Mutating a minibinder against a cyanobacterial DUF4351 protein

The starting design was a 93-residue minibinder that sat against the helices of a DUF4351 domain-containing protein from Cyanobacteriota, mainly through its own second helix. Nothing was measured at the bench, so every structure and every effect on binding here is a computed prediction.

Target sequence: MNLSPAYLQQREEWRQEAKQEGRQEGRQEGQLLLITSLLEGRFGSLDAELSGAVEKIAKFPIAERSQLLLSLGSLSREELLERLRNRE

Starting design: PSYLDQLAALGPEEAEEAQIVLKAILETTPEDEFDADEVAEAFEDFSKEEIEEVLNTVAQYIKDDKAPLRKLRRLYRHFDIPEPEFVSAQLAQ

Computed backbone of the complex, before any changes:
């Protein structure tokens, strides 16, 4: 008994969707790693306050996150933390 | 994953992330280790106009730093994209 062409096409579509979901999850982890690396590069080892900033920054809309991260070198630690506090 | 690996995973719909990652590469890679051809390969799926927007945006954020700008200039030259005049002016000083 052969599987129908429609079933085989649907199975392949499910396989491709699963591969895309895996790439999306890797991008989310990669984003957190990127933000961590940028903060460590700017400020050195991250204390608890700066470590907590990583997930907050990751939740910003992309335009706001991009502006913040592109201008990170012009922000002091206190300016960054005040910006995050005011954003809440 | 390295910044270059992260850049290579981005397409033109993630241009803002590409700007962030490219800036990080330019600021952290020593000039004698920077390979413009290798970095340029990460933009394979971008059009020339999309690449120009990424490079011009990053240039604005590193405009006071000669070493990152010299590396960025090599990308402008790789893609045959005219660099902004402020880049030329900064590097001429």
């Amino acid at each position: 008994m052969n599987l129908s062409p429609a079933y085989l096409q649907q199975r392949e579509e499910w396989r491709q969707e699963a591969k895309q979901e895996g790439r999306q999850e890797g991008r989310q982890e990669g984003q957190l790693l990127l933000i961590t690396s940028l903060l460590e590069g700017r400020f050195g080892s991250l204390d608890a306050e700066l470590s907590g900033a990583v997930e907050k920054i990751a939740k910003f809309p992309i335009a706001e996150r991009s502006q913040l991260l592109l201008s990170l070198g012009s922000l002091s630690r206190e300016e960054l933390l005040e910006r995050l506090r005011n954003r809440e | 994953p390295s910044y270059l690996d992260q850049l290579a995973a981005l397409g033109p719909e993630e241009a803002e992330e590409a700007q962030i990652v490219l800036k990080a590469i330019l600021e952290t890679t020593p000039e004698d280790e920077f390979d413009a051809d290798e970095v340029a390969e990460a933009f394979e799926d971008f059009s020339k106009e999309e690449i120009e927007e990424v490079l011009n945006t990053v240039a604005q954020y590193i405009k006071d730093d000669k070493a990152p700008l010299r590396k960025l200039r090599r990308l402008y030259r790789h893609f045959d994209i005219p660099e902004p005049e402020f880049v030329s002016a900064q590097l001429a000083q």

On binder helix 2, Ile20 lay against target Ser66, Leu69 and Leu70, and Val21 against Leu34. Binder Gln19 and Lys23 both touched target Leu70, with the lysine also hydrogen bonding to its backbone. From helix 1, Tyr3 met target Leu34 and Ser37, and from helix 4, Tyr61 met Leu70 and Ser71. Binder Glu14 and Glu17 formed salt bridges with target Arg27 and Arg65 respectively, while Glu16 rested on target Ile62 and Ser66 and hydrogen bonded to the Ala63 backbone.

Each trial was built on, and compared with, the best design so far, which I call the reference. All mutations are in the binder.

In trial 1, introducing V21A greatly raised the predicted affinity. Val21 had touched target Leu34, whereas alanine made no steady contact. Elsewhere, binder Tyr3 gained target Leu38 and a hydrogen bond to the Ser37 backbone, and binder Pro1 reached Leu33, although Glu17 left target Ile62 and Ile20 left Ser66. The smaller side chain may have let helix 1 settle closer. V21A was carried forward.

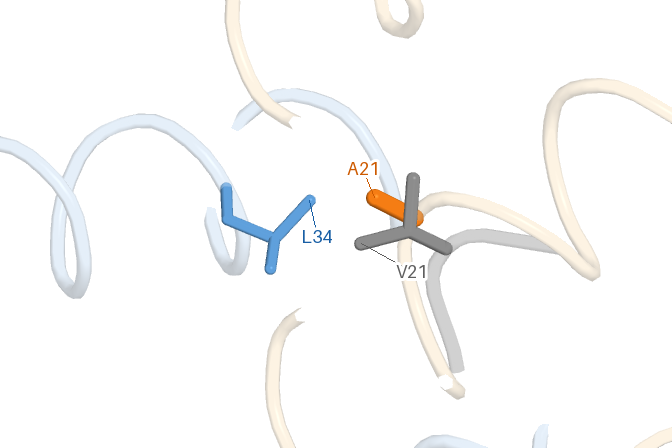
V21A beside target Leu34, with the old side chain in gray, the new one in orange and the target in blue. Here and below, any dashes link polar atoms that lie close in one sampled model; the description keeps to bonds found in a majority of the models.

The Y3W variant of trial 2 showed sharply reduced binding in the model. Tyr3 had fitted against target Leu34, Ser37 and Leu38, but with tryptophan the binder could not be placed reliably. The larger ring may not have fitted, or may have cost the hydrogen bond to the Ser37 backbone. Tyrosine stayed.

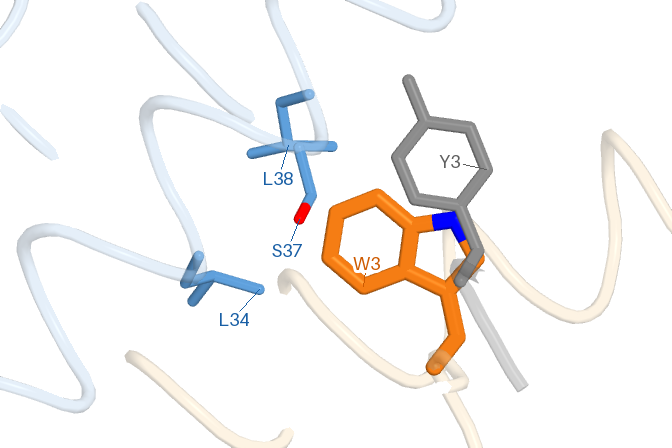
Y3W with target Leu34, Ser37 and Leu38.

Modeling of trial 3 suggested that, upon E17L, the binder lost a great deal of affinity. In the reference, Glu17 formed salt bridges with target Arg27 and Arg65, hydrogen bonded to Gln31 and touched Leu34. Leucine can make none of those polar interactions, which plausibly explains why no dependable complex emerged. It was dropped.

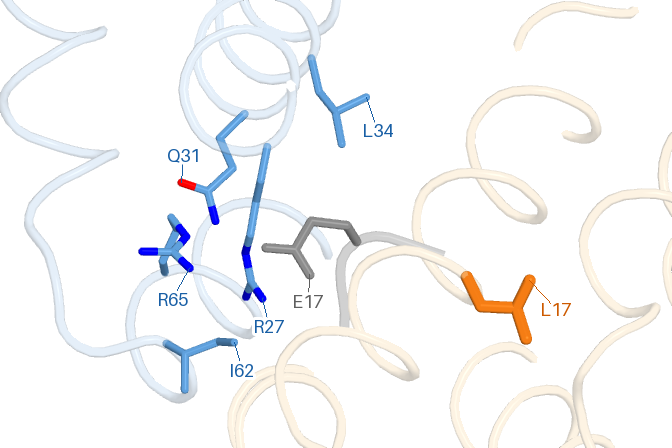
E17L overlaid on the reference pose, with target Arg27, Gln31, Leu34, Ile62 and Arg65.

With I20V, in trial 4, binding was expected to be poorer. Ile20 spanned target Leu34, Leu38, Leu69 and Leu70. Valine, one carbon smaller, lost Leu38 and picked up Ser66. Binder Glu13 and Glu14 gained salt bridges to target Arg27, while Glu17 lost target Leu34 and Asp45 its bridge to Lys19. Less complete filling of the leucine patch was a likely cause, and Ile20 was kept.

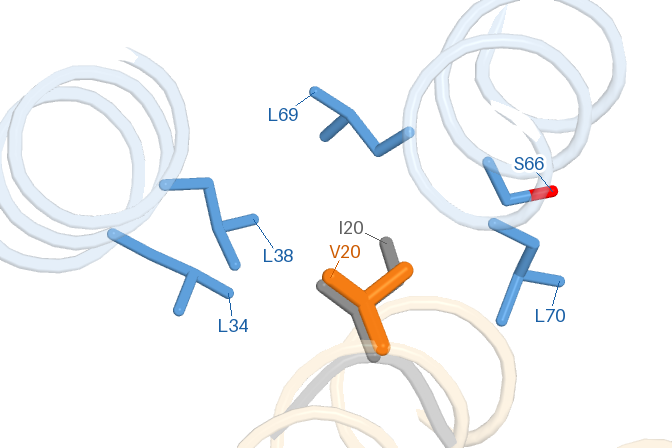
I20V with target Leu34, Leu38, Ser66, Leu69 and Leu70.

The Y61E variant of trial 5 was predicted to lose much of the reference's affinity. Tyr61 had rested on target Leu70, and glutamate left the binder without a trustworthy placement. A short, charged side chain is probably a poor cover for that leucine. The reference stood.

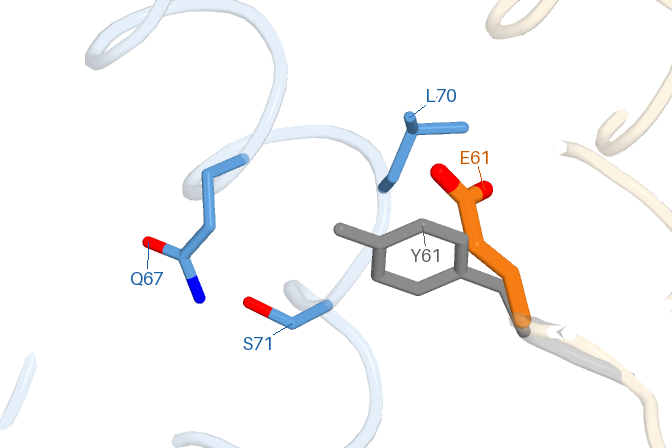
Y61E overlaid on the reference pose, with target Gln67, Leu70 and Ser71.

Introducing E16D in trial 6 raised the computed affinity. Glu16 had touched target Ile62 and Ser66; aspartate kept Ile62 and formed a salt bridge with Arg65. Binder Glu17 gave up its own links to Arg65 and Gln31, and Glu14 gained a bridge to target Arg27. The shorter acid seemed to allow a better arrangement of these charges, and E16D joined V21A in the reference.

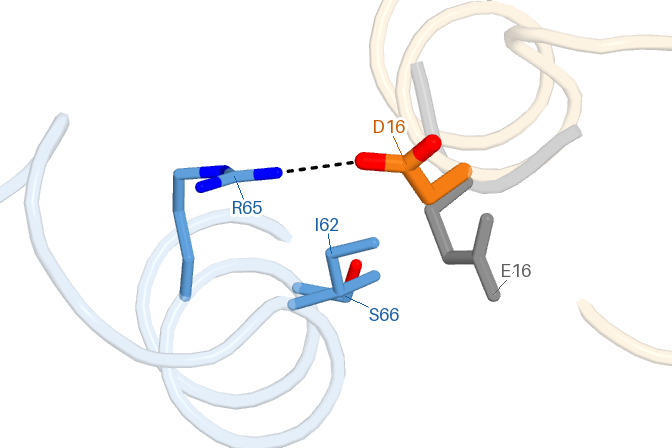
E16D with target Ile62, Arg65 and Ser66.

Trial 7 made E17L on this new background, and the variant showed greatly reduced predicted binding. Glu17's only steady contact was now target Leu34, which leucine might seem to suit, yet the variant had no convincing bound arrangement. That contact does not explain the loss, though the nearby target arginines may still have favored an acid. Glu17 remained.

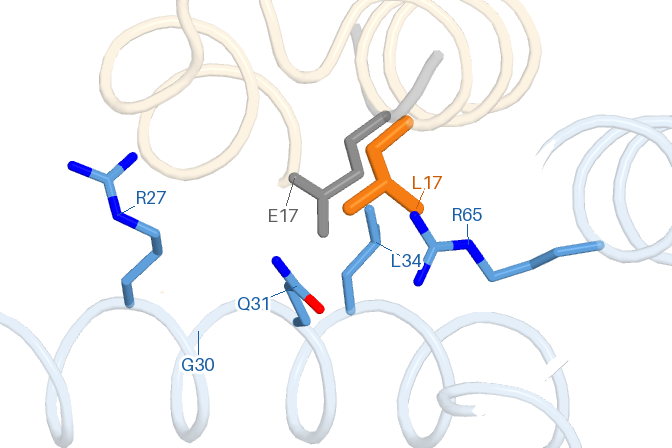
E17L with target Arg27, Gly30, Gln31, Leu34 and Arg65.

For trial 8, modeling suggested that A24L cost the binder much of its affinity. Ala24, on helix 2, only grazed target Leu38, and with leucine there the docking became uncertain. A light contact need not mean spare room, and the added bulk probably held the helices apart. Alanine was retained.

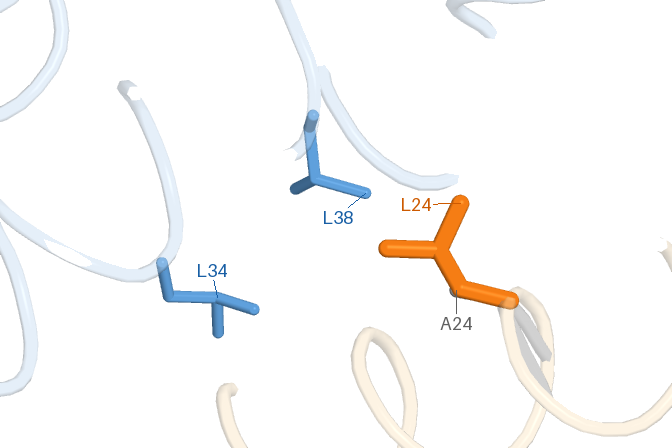
A24L overlaid on the reference pose, with target Leu34 and Leu38.

With K23A, in trial 9, binding was predicted to be far poorer. Lys23 had both lain against target Leu70 and hydrogen bonded to its backbone, a combination suited to a long carbon chain ending in an amine. Alanine has neither the reach nor the amine, which may be why no reliable pose was found. It was not kept.

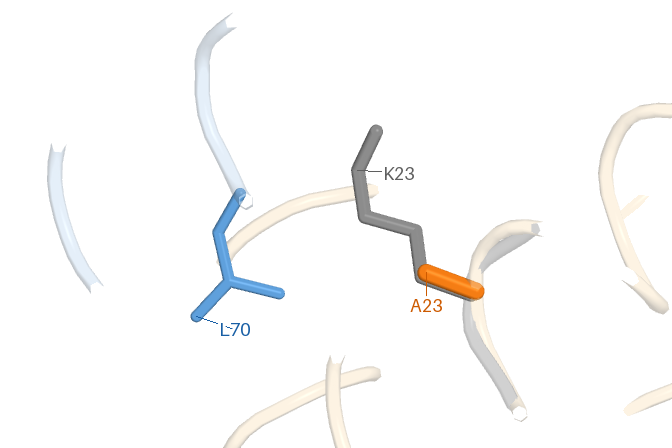
K23A overlaid on the reference pose, with target Leu70.

The K66P variant of trial 10 was expected to keep about the affinity of the reference. Neither lysine nor proline at this helix 5 position made steady contact with the target, which probably explains the indifference. Binder Glu17 regained its hydrogen bond to target Gln31 without evident benefit, and the reference did not change.

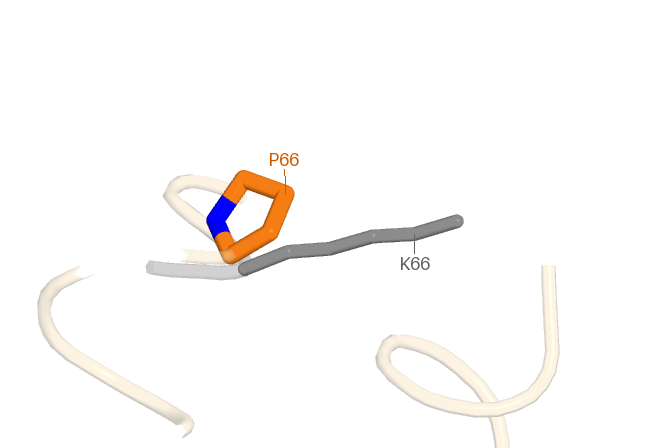
K66P, with no target residue close enough to be drawn.

Introducing I20A in trial 11 greatly lowered the modeled affinity. Of target Leu34, Leu38, Leu69 and Leu70, alanine held only Leu69. The binder shifted, and its Tyr3 came off Leu34. New contacts from binder Asp16 to target Ser66, Glu17 to Arg65 and Gln19 to Leu70 apparently could not replace the hydrophobic center, and the mutation was discarded.

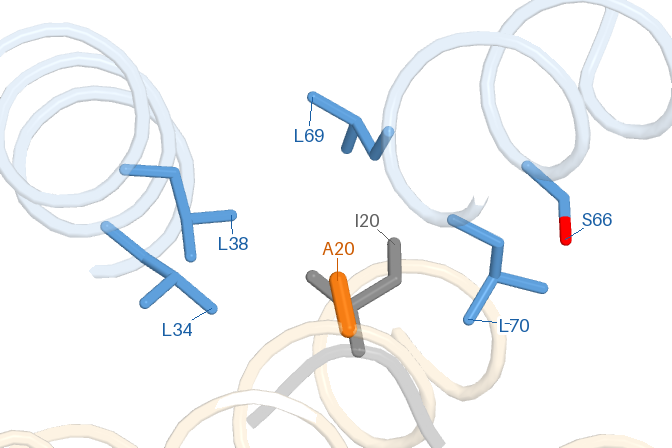
I20A with target Leu34, Leu38, Ser66, Leu69 and Leu70.

In trial 12, the I20V variant, now alongside Asp16, showed much weaker computed binding. Valine again traded target Leu38 for Ser66. Binder Asp16 also gained Ser66 but lost its bridge to target Arg65, while Glu17 recovered Arg65 and Gln31. This partial undoing of the trial 6 arrangement might explain why the penalty was larger than in trial 4. Isoleucine stayed.

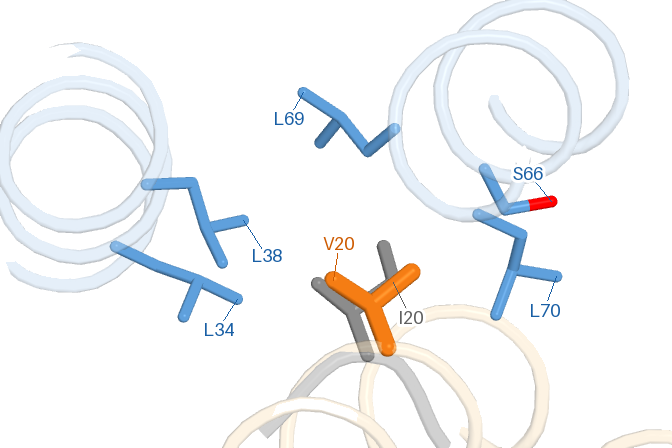
I20V among target Leu34, Leu38, Ser66, Leu69 and Leu70.

Modeling of trial 13 suggested that, upon Y61L, affinity fell steeply. Leucine might have preserved Tyr61's nonpolar contact with target Leu70, but the complex could no longer be modeled with confidence. Since glutamate had also failed, the size or flat shape of the ring seemed to matter beyond hydrophobicity alone. Tyr61 was kept.

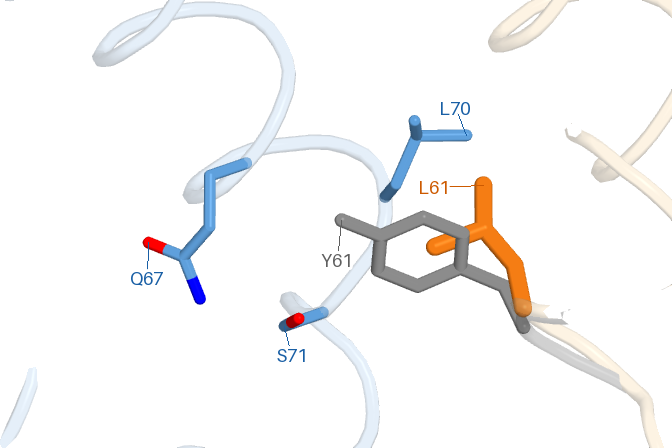
Y61L overlaid on the reference pose, with target Gln67, Leu70 and Ser71.

With E14D, in trial 14, binding was predicted to be better. Glu14, in the loop before helix 2, had lain against target Arg27 and formed a salt bridge with it. Aspartate kept just the bridge, and neighboring binder Glu13 gained one with target Arg23. Shortening the side chain may have positioned the loop to engage both arginines. E14D was carried forward.

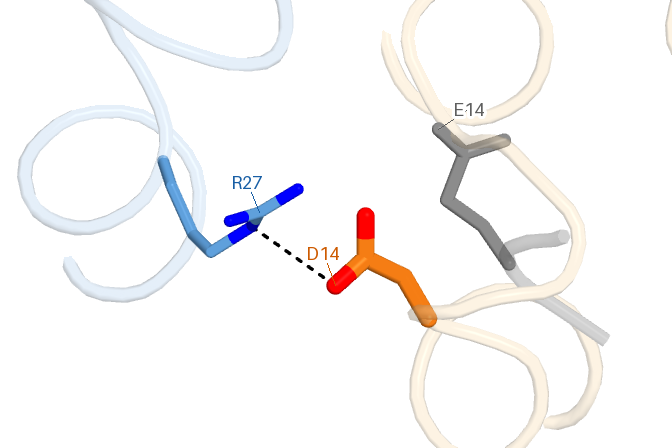
E14D with target Arg27.

Built on that reference, the K23A variant of trial 15 was expected to lose a large part of its affinity. Lys23 still held target Leu70 through nonpolar contact and a backbone hydrogen bond, and removing it again left the binding mode unresolved. The loop's added salt bridge apparently could not compensate, so lysine remained.

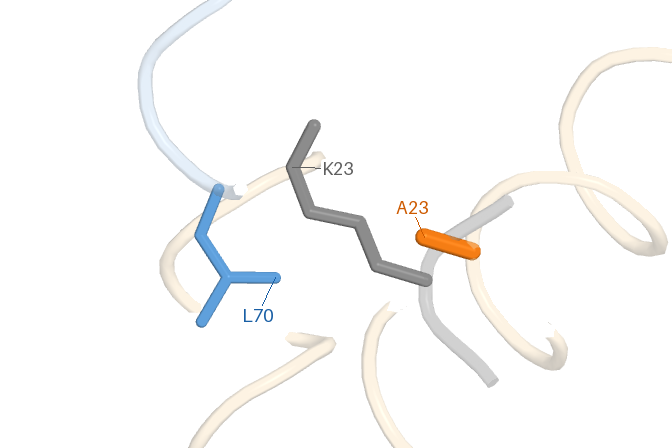
K23A beside target Leu70.

Introducing I20A in trial 16 lowered the predicted affinity. Ile20 now contacted target Leu34, Leu38, Ser66, Leu69 and Leu70, whereas alanine merely brushed Leu38, Leu69 and Leu70. Binder Tyr61 gained target Ser71. The loss was milder than in trial 11, perhaps because the revised loop steadied the binder, but the mutation was not adopted.

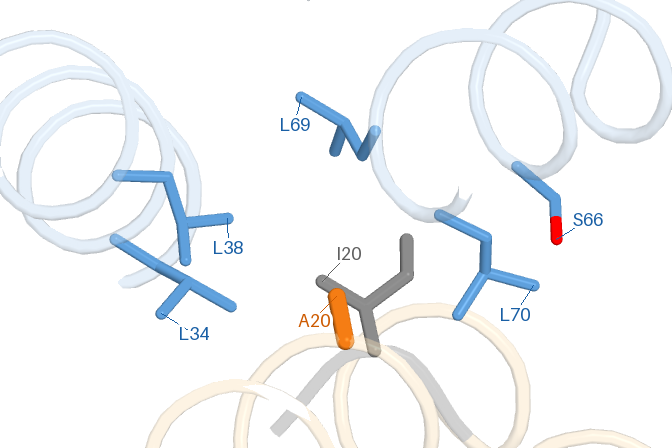
I20A among target Leu34, Leu38, Ser66, Leu69 and Leu70.

The Y61L variant of trial 17 showed strongly reduced binding in the prediction. Without the ring against target Leu70, the binder once more had no credible placement, supporting the idea that leucine cannot stand in for it. The reference was unchanged.

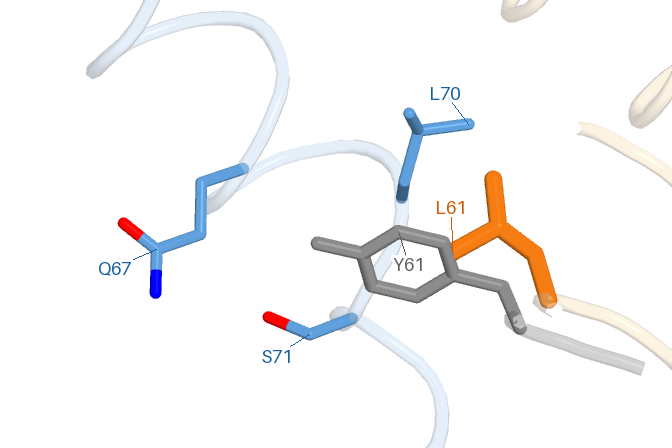
Y61L with target Gln67, Leu70 and Ser71.

The best design overall was E14D/E16D/V21A, which had a confidently modeled interface and was predicted to bind far better than the start.

Final design: PSYLDQLAALGPEDADEAQIALKAILETTPEDEFDADEVAEAFEDFSKEEIEEVLNTVAQYIKDDKAPLRKLRRLYRHFDIPEPEFVSAQLAQ

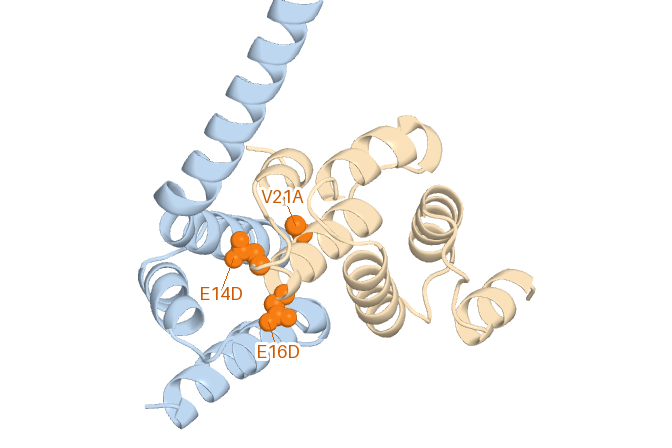
The final complex, with the target in pale blue, the binder in pale orange and the E14D/E16D/V21A side chains as orange spheres.

For this target, the predictions favored a binder that closely covered the patch formed by Leu34, Leu38, Leu69 and Leu70. Binder position 20 needed isoleucine's reach across that patch, as valine and alanine both fell short. On one side, binder Tyr3 covered target Leu34 and Leu38 and hydrogen bonded to the Ser37 backbone. On the other, the long chain and amine of binder Lys23 and the ring of Tyr61 held target Leu70. Binder positions 21 and 24 did best as small alanines.

Beside the patch, the predictions favored acids facing the target's basic residues: the shorter aspartate at binder positions 14 and 16, and glutamate at 17. In the final model, binder Asp14 paired with target Arg27, Glu13 and Asp45 with Arg23, and Glu44 with Lys19, while Asp16 rested on Ile62 without a steady bridge to Arg65. The changes to avoid in the binder were extra bulk at 3, 21 or 24, trimming at 20 or 23, leucine at 17, and loss of the aromatic ring at 61.